# Tuning an antibody Fv against a DUF2190 family protein

The target was a DUF2190 family protein from *Phascolarctobacterium faecium*, and the sequence used may be just one domain of it. The site combined stretches of strand with neighbouring loops, offering a mix of hydrophobic, polar and charged side chains.

Target: MLFRRQGENLDYVCTEDVVRGDIIVINDVIGIAATSASTGDLIAVYMEGVFALPKGEEELKQGKKVYYDKTTKKITATAPAAAAALSEAEEPAVLAEDDKVLAGIVWEDAASSAGKVFVKIN

Starting Fv: VH: EVQLLESGGGLVQPGGSLRLSCAASGFTFSDYNMSWVRQAPGKGLEWVSSIITPGNYTYYADSVKGRFTISRDNSKNTLYLQMNSLRAEDTAVYYCARYSQDYYEPIGGMDVWGQGTTVTVSS VL: QAVLTQPASLSASPGASASLTCTLRSGINVGLKYIYWYQQKPGSPPQYLLRYSDEEDKQQGSGVPSRFSGSKDASANAGILLISGLQSEDEADYYCMIQQEKALVFGGGTKLTVL

Folding the sequences together gives this model.
């Protein structure tokens, strides 16, 4: 059977306590906790959609590719260092920095003063 | 109409086996997570097992782990509970229940229940 | 200690309100749980009433009257089922339930008598 599921959400076992709306990193992607839950609980995680996610002081324009920074726990336009370095392999100081995960595309402009940004994930 | 109908209960000796069936109708069975919940005479509800679609991931209460097996046959719209090594404390009404599809928790709200089938484990 | 504790019985008058509590074991945070509620009348299977996490994340079961509602008392680490405008048909056993580490756990149930 080719079709398995629509893929709008994922069944996920929490590795830590989460609050509804939290960004959850699952390997190379992010999802959004559909509900609050304790460590070990099985919950739905949104894998598609547009969500208001925390942002730093960057101005972000509609259509900009953005990433989730696992250290600051905020959305940023700054790409992972490894992805940026791949355009010219062999450059010195290639940093295998994996503190950022692809989040998606900015859905509407967010001023530098805005604390959140709408992101169409995945 | 959405319905769940259990069968297969009966009288069995300790150490024996039974297989319970739950016939589903009125909804797309393969889309729903399912569970078994039991209730001993005069006692409260006890969750027994869940099966999560797709992938048929299964979870069990500690009291039945290793002895009971939940399964489903989507081509027959039927949920099963294979009960082995039965004990007197397994005596209960066994309900088949359907989890809701609201997508916030894969297991949680059981919005449709069958009428139950009675299992009596006695010498 | 039981994971969920409910009083064994509660009585209230027709037209009054009943507040049924479901206390979670120490170490389980009620703020991080959906609390599910079921009603069971004698000789019948349970019926799903509602779930409650917070006022922005709650769900009424199909056909369940709005006089049934959920809430939480964080200081008591408890879920609460409020039944207002009590009617004689509300006399039943009421069970709370949570997910704990992929298992479902029911409380012991409260028998509500409407006098």
């Amino acid at each position: 059977m080719l079709f398995r599921r629509q893929g709008e959400n994922l069944d996920y076992v929490c590795t830590e306590d989460v609050v509804r709306g939290d960004i959850i990193v699952i390997n190379d992607v992010i999802g959004i906790a559909a509900t609050s839950a304790s460590t070990g609980d099985l919950i739905a995680v949104y894998m598609e959609g547009v969500f208001a996610l925390p942002k730093g002081e960057e101005e972000l324009k509609q259509g900009k590719k953005v990433y989730y920074d696992k250290t600051t726990k905020k959305i940023t336009a700054t790409a992972p260092a490894a992805a940026a370095a791949l355009s010219e392999a062999e450059e010195p100081a290639v940093l295998a920095e994996d503190d950022k995960v692809l989040a998606g595309i900015v859905w509407e402009d967010a001023a530098s003063s805005a604390g959140k940004v709408f992101v169409k994930i995945n | 109409e959405v319905q769940l109908l259990e069968s297969g209960g009966g009288l069995v000796q300790p150490g024996g086996s039974l297989r319970l069936s739950c016939a589903a109708s009125g909804f797309t069975f393969s889309d729903y997570n399912m569970s078994w919940v039991r209730q001993a005479p005069g006692k409260g509800l006890e969750w027994v097992s869940s099966i999560i679609t797709p992938g048929n991931y299964t979870y069990y209460a500690d009291s039945v782990k290793g002895r009971f097996t939940i399964s489903r046959d989507n081509s027959k719209n039927t949920l099963y509970l294979q009960m082995n090594s039965l004990r007197a404390e397994d005596t209960a009404v066994y309900y088949c229940a359907r989890y809701s599809q609201d997508y916030y928790e894969p297991i949680g709200g059981m919005d449709v229940w069958g009428q139950g089938t009675t299992v009596t484990v006695s010498s | 200690q039981a994971v969920l504790t409910q009083p064994a019985s509660l009585s209230a008058s027709p037209g009054a309100s009943a507040s049924l509590t479901c206390t979670l074991r120490s170490g389980i945070n009620v703020g991080l749980k959906y609390i599910y509620w079921y009603q069971q009348k004698p000789g019948s299977p349970p019926q799903y009433l509602l779930r409650y996490s917070d006022e922005e994340d709650k769900q009424q079961g199909s056909g369940v009257p709005s006089r049934f509602s959920g809430s939480k008392d964080a200081s008591a680490n408890a879920g609460i089922l409020l039944i207002s405008g009590l009617q004689s048909e509300d006399e039943a056993d009421y069970y709370c339930m949570i997910q704990q580490e992929k298992a479902l756990v029911f409380g012991g149930g409260t028998k509500l008598t409407v006098l």

The structures and binding changes all came from a computational model that assessed predicted interfaces, and nothing was measured. Numbering is sequential along each chain. Each variant was built on and compared with the best design so far, called the template.

## CDR-H2 and the edge of CDR-L3

The first variant, heavy-chain Y59M, was predicted to bind better and became the template. Both tyrosine and methionine only grazed target L42 from this CDR-H2 position. Around it, heavy-chain I52 and Y57 now packed against L42, and light-chain L32 reached target S38. Heavy-chain Y104 lost its contacts with target A34 and A44, as did light-chain E101 with target G40. The slimmer, flexible methionine may have let its neighbours close around the hydrophobic leucine.

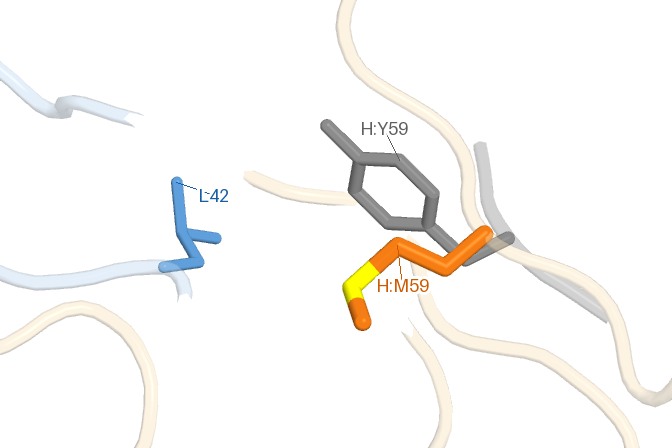
Heavy-chain Y59M beside target L42, with the old side chain in gray, the new one in orange and the target in blue. Dashes in these pictures mark polar contacts in a single prediction; the description keeps to bonds found in a majority of the models.

Heavy-chain P54I together with light-chain E101G came out far behind in the prediction, and the model could not place the Fv with confidence. In the template, P54 in CDR-H2 had rested against target R4 and R5, with a backbone hydrogen bond to R4, while E101 in CDR-L3 had no consistent contact. Removing a proline and adding a glycine can each loosen a loop, so neither change could be blamed alone.

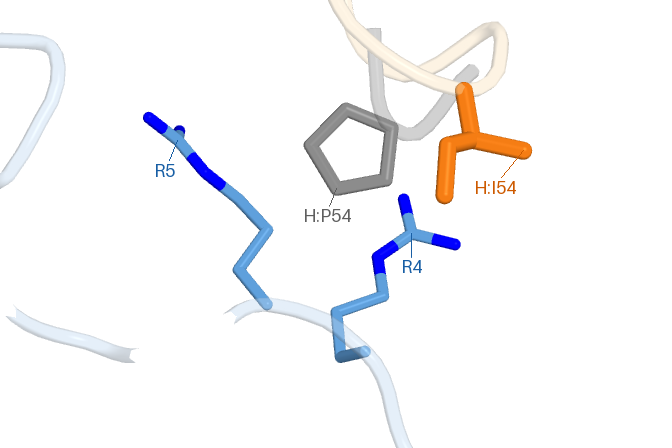
Heavy-chain P54I with target R4 and R5.

With heavy-chain I52L, the modelled interface deteriorated sharply. This CDR-H2 isoleucine had packed against target L42, and the variant gave no reliable binding arrangement. Leucine is the same size but branches farther from the backbone, which may have mattered in this template, though there were no new contacts to check that against.

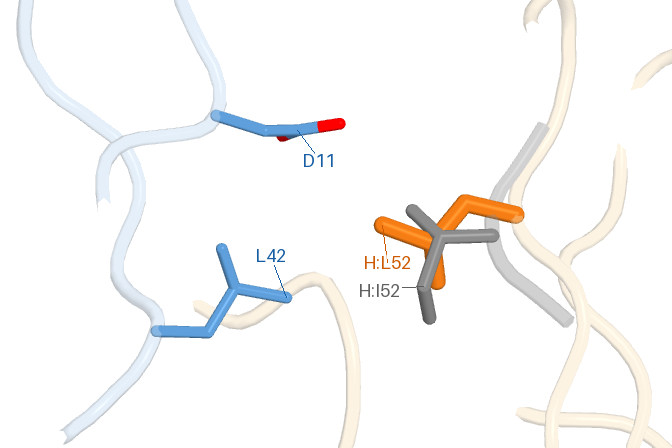
Heavy-chain I52L near target D11 and L42.

## The light-chain loops and CDR-H2

Light-chain Y34P, in CDR-L1, came out ahead in the prediction and was carried forward. The tyrosine had lain against target T35, whereas proline only brushed T35 and S36. Nearby, light-chain L32 traded its packing against target A37 and S38 for a backbone-to-backbone hydrogen bond with A37. Heavy-chain Y104 gained a hydrogen bond to target D11 and packing against A44, although heavy-chain I107 let go of target L42. A smaller, more rigid residue plausibly helped the loops settle where these hydrogen bonds could form.

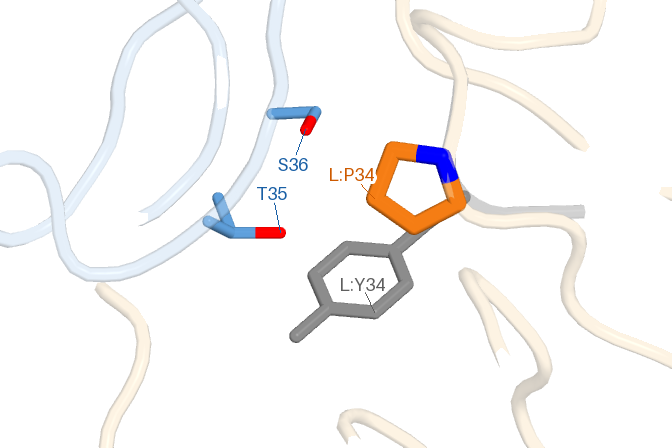
Light-chain Y34P next to target T35 and S36.

The variant pairing light-chain K33R and D57S was predicted to bind far worse, with no dependable pose. K33 in CDR-L1 had formed a salt bridge with target D41 and a hydrogen bond to S38. D57 in CDR-L2 had packed and paired its charge with target R20 while hydrogen bonding to T35. Serine cannot make that salt bridge, and arginine keeps lysine's charge but alters its reach, so either change could have contributed.

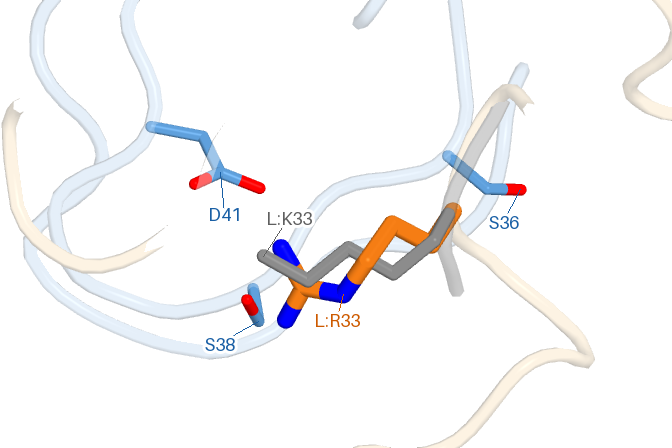
Light-chain K33R laid onto the template's pose, with target S36, S38 and D41.

Heavy-chain I52L, tried again on the template containing light-chain P34, came out about level in the prediction and was not kept. Here either side chain only skimmed target D11 and L42, though heavy-chain Y57 lost its packing against L42. Position 52 had become more peripheral, which may be why the same change was now tolerated.

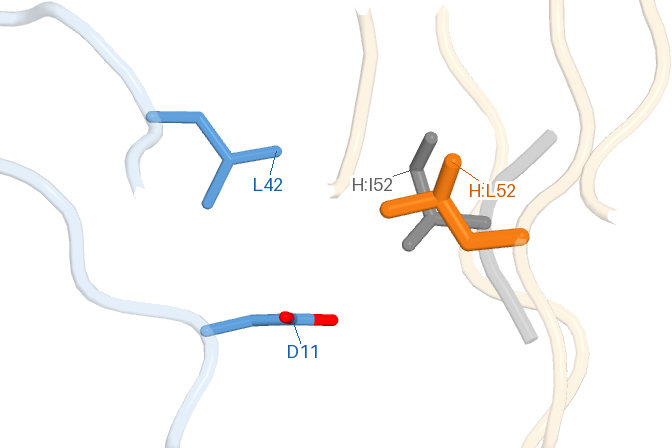
Target D11 and L42 alongside heavy-chain I52L.

The modelled interface deteriorated greatly with light-chain Q99G. From CDR-L3, the glutamine had lain across target D41 and L42 and hydrogen bonded to the L42 backbone. Glycine has no side chain to do either job, a likely reason the model found no convincing placement for the Fv.

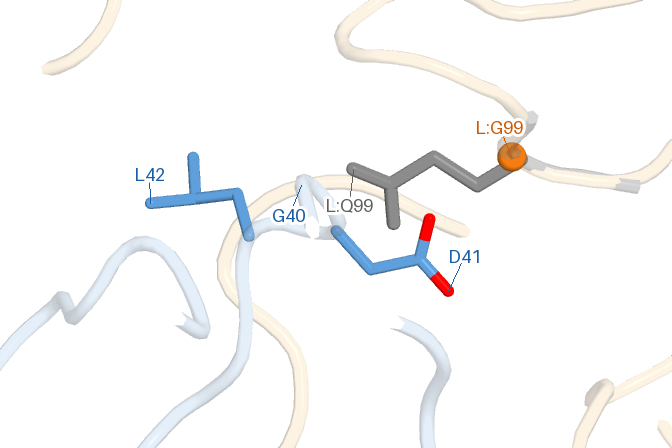
Light-chain Q99G with target G40, D41 and L42.

Light-chain K33S plus E56Q fell far behind in the prediction, leaving the pose uncertain. In the template, K33 had engaged target D41 and S38, and E56 in CDR-L2 had formed a salt bridge with target R20. Both replacements are polar but neutral. Lost charge pairing was a reasonable explanation, but the two effects could not be separated.

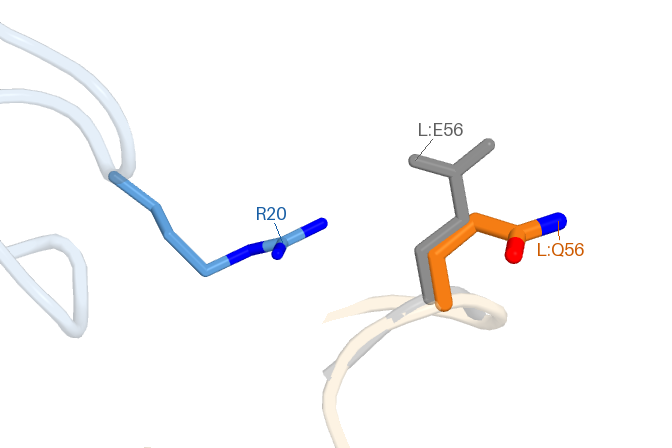
Light-chain E56Q overlaid on the template's pose near target R20.

Combining heavy-chain I52M with light-chain L32E gave a variant predicted to bind much worse, with no trustworthy complex. Heavy-chain I52 had only marginal contact, while light-chain L32 had packed against target D17 and shared a backbone hydrogen bond with A37. Glutamate beside that aspartate could be repelled, although the methionine's part was not tested separately.

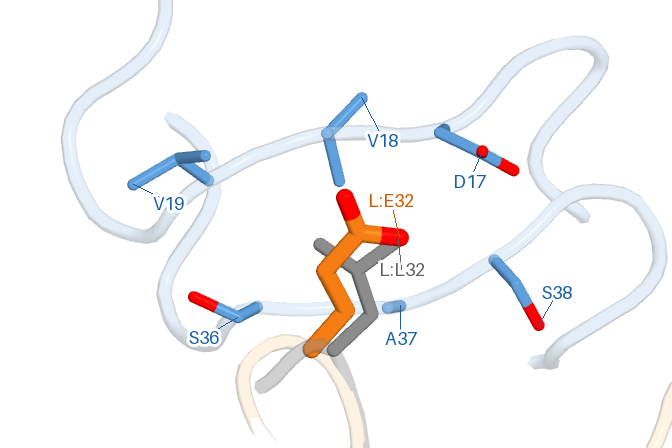
Light-chain L32E placed on the template's pose, with target residues including D17, A37 and S38.

Light-chain Q99K was predicted to bind far worse and could not be confidently positioned. Lysine might look like a natural partner for target D41, but it lacks the amide with which glutamine had met the target L42 backbone. Taken with the glycine result, this suggested that glutamine's shape and hydrogen bonding mattered more than an extra charge.

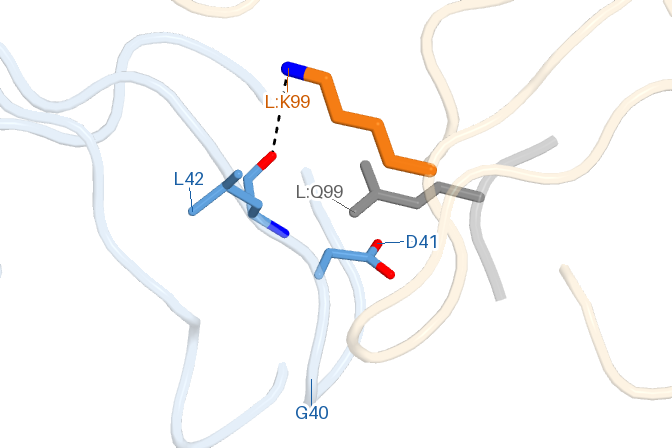
Light-chain Q99K beside target G40, D41 and L42.

## The rim formed by CDR-L3 and CDR-H2

With heavy-chain I52L and light-chain K102R together, the modelled interface improved, and both changes entered the template. Heavy-chain position 52 still only grazed target D11 and L42. In CDR-L3, the lysine had hardly reached target G40, whereas arginine hydrogen bonded to its backbone and packed against target V13. Neighbouring light-chain E101 gained packing against G40 and a backbone hydrogen bond to target D41. The contacts pointed to arginine's broad guanidinium group as the likelier contributor, but K102R was not made alone.

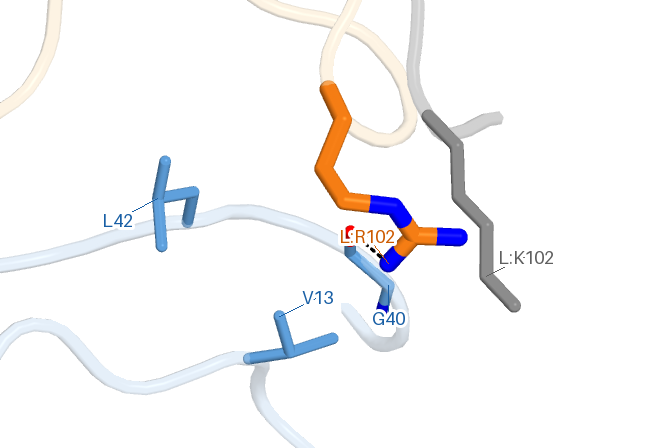
Light-chain K102R with target V13, G40 and L42.

Light-chain R102G left predicted binding about unchanged, so the template kept arginine. Glycine gave up the packing against target V13 and the hydrogen bond to G40, and light-chain E101 lost its new contacts. Meanwhile, light-chain D57 regained a salt bridge with target R20. That may have compensated, or the arginine's contacts may have been worth less than they appeared.

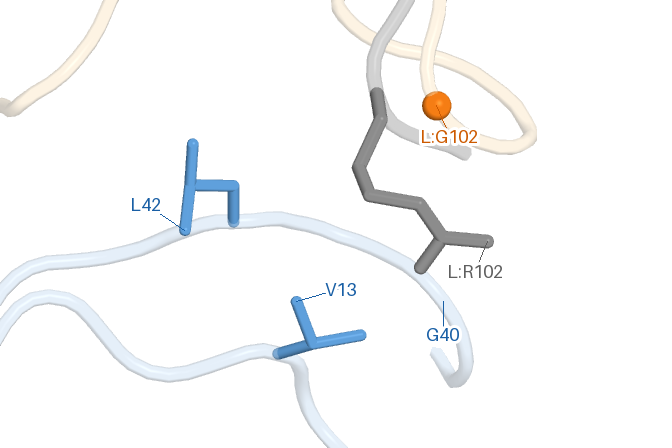
Light-chain R102G near target V13, G40 and L42.

## CDR-H3 and the nearby light-chain framework

Heavy-chain P106I came out far behind in the prediction. Isoleucine in this CDR-H3 position packed against target D11, L42, I43 and A44, just as proline had, but heavy-chain Y104 lost its hydrogen bond to D11. Proline restricts the backbone and may have held the loop in a shape that aimed Y104 at the aspartate.

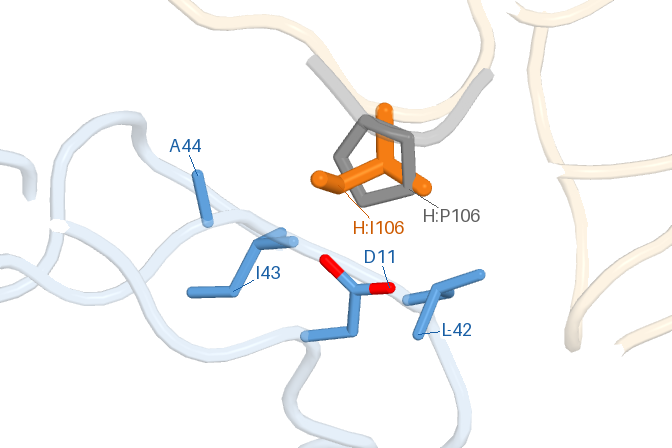
Heavy-chain P106I against target D11, L42, I43 and A44.

The framework change light-chain R51P was predicted to bind worse. Arginine had hydrogen bonded to target T35, while proline made no lasting contact. Heavy-chain Y104 exchanged its hydrogen bond to target D11 and packing against N9 and A44 for packing against T35 and a backbone hydrogen bond with A44. Heavy-chain E105 also came close to the like-charged target D41. The cost therefore seemed to extend into CDR-H3.

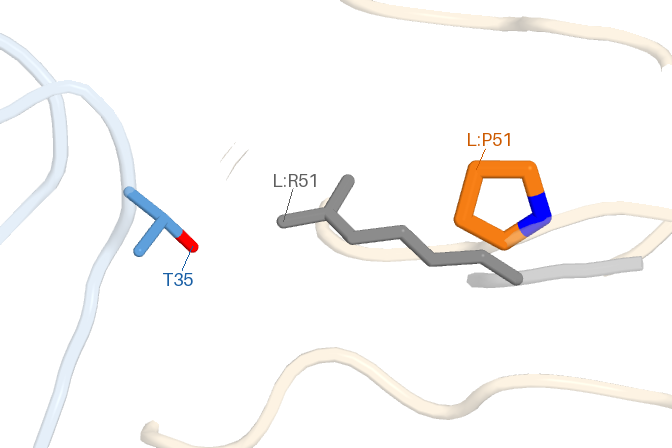
Light-chain R51P beside target T35.

Heavy-chain P106M made the modelled interface deteriorate severely. Methionine retained proline's packing partners, yet heavy-chain Y104 again lost its hydrogen bond to target D11 and swapped packing against target A44 for Y46. Light-chain K33 also lost its hydrogen bond to target S38. As with isoleucine, hydrophobic bulk apparently could not replace proline's geometry.

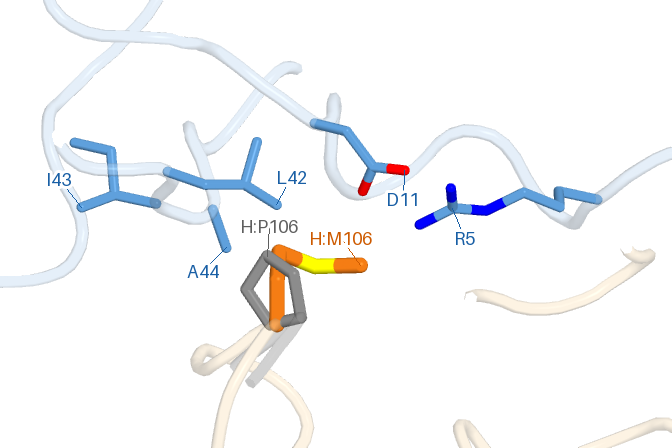
Heavy-chain P106M among target R5, D11, L42, I43 and A44.

## The whole interface

The best design carried heavy-chain I52L and Y59M with light-chain Y34P and K102R, and was predicted to bind far better than the start.

Final Fv: VH: EVQLLESGGGLVQPGGSLRLSCAASGFTFSDYNMSWVRQAPGKGLEWVSSILTPGNYTMYADSVKGRFTISRDNSKNTLYLQMNSLRAEDTAVYYCARYSQDYYEPIGGMDVWGQGTTVTVSS VL: QAVLTQPASLSASPGASASLTCTLRSGINVGLKPIYWYQQKPGSPPQYLLRYSDEEDKQQGSGVPSRFSGSKDASANAGILLISGLQSEDEADYYCMIQQERALVFGGGTKLTVL

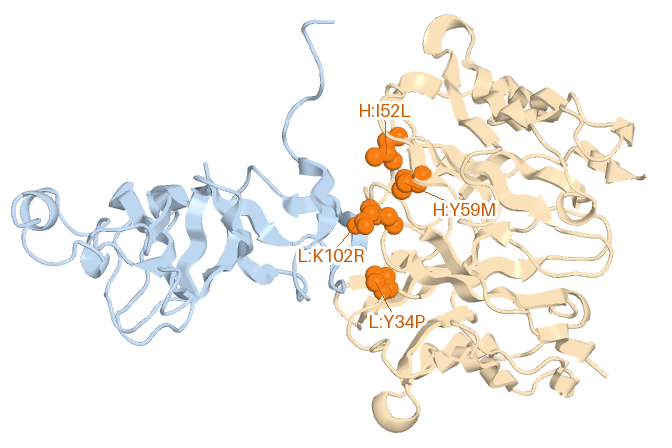
The final complex, with the target in pale blue, the Fv in pale orange and side chains that differ from the start as orange spheres.

Over the target's strands, the predictions favored proline at heavy-chain 106, with heavy-chain Y104 supplying aromatic packing and a hydrogen bond to target D11. Around target L42, they favored glutamine at light-chain 99 and methionine over tyrosine at heavy-chain 59.

Along the target's loops, they favored compact proline at light-chain 34 and arginine at light-chain 51, near target T35. Evidence from paired changes, which was less certain, supported a positive light-chain K33 facing target D41, acidic CDR-L2 residues near target R20, a nonpolar light-chain L32 beside target D17, and heavy-chain P54 against target R4. Light-chain 102 tolerated glycine, while the effect of leucine at heavy-chain 52 depended on the template.

The predictions argued against replacing heavy-chain P106 or light-chain Q99 and against proline at light-chain 51. More tentatively, they disfavored neutralizing the salt bridges or putting an acid next to target D17.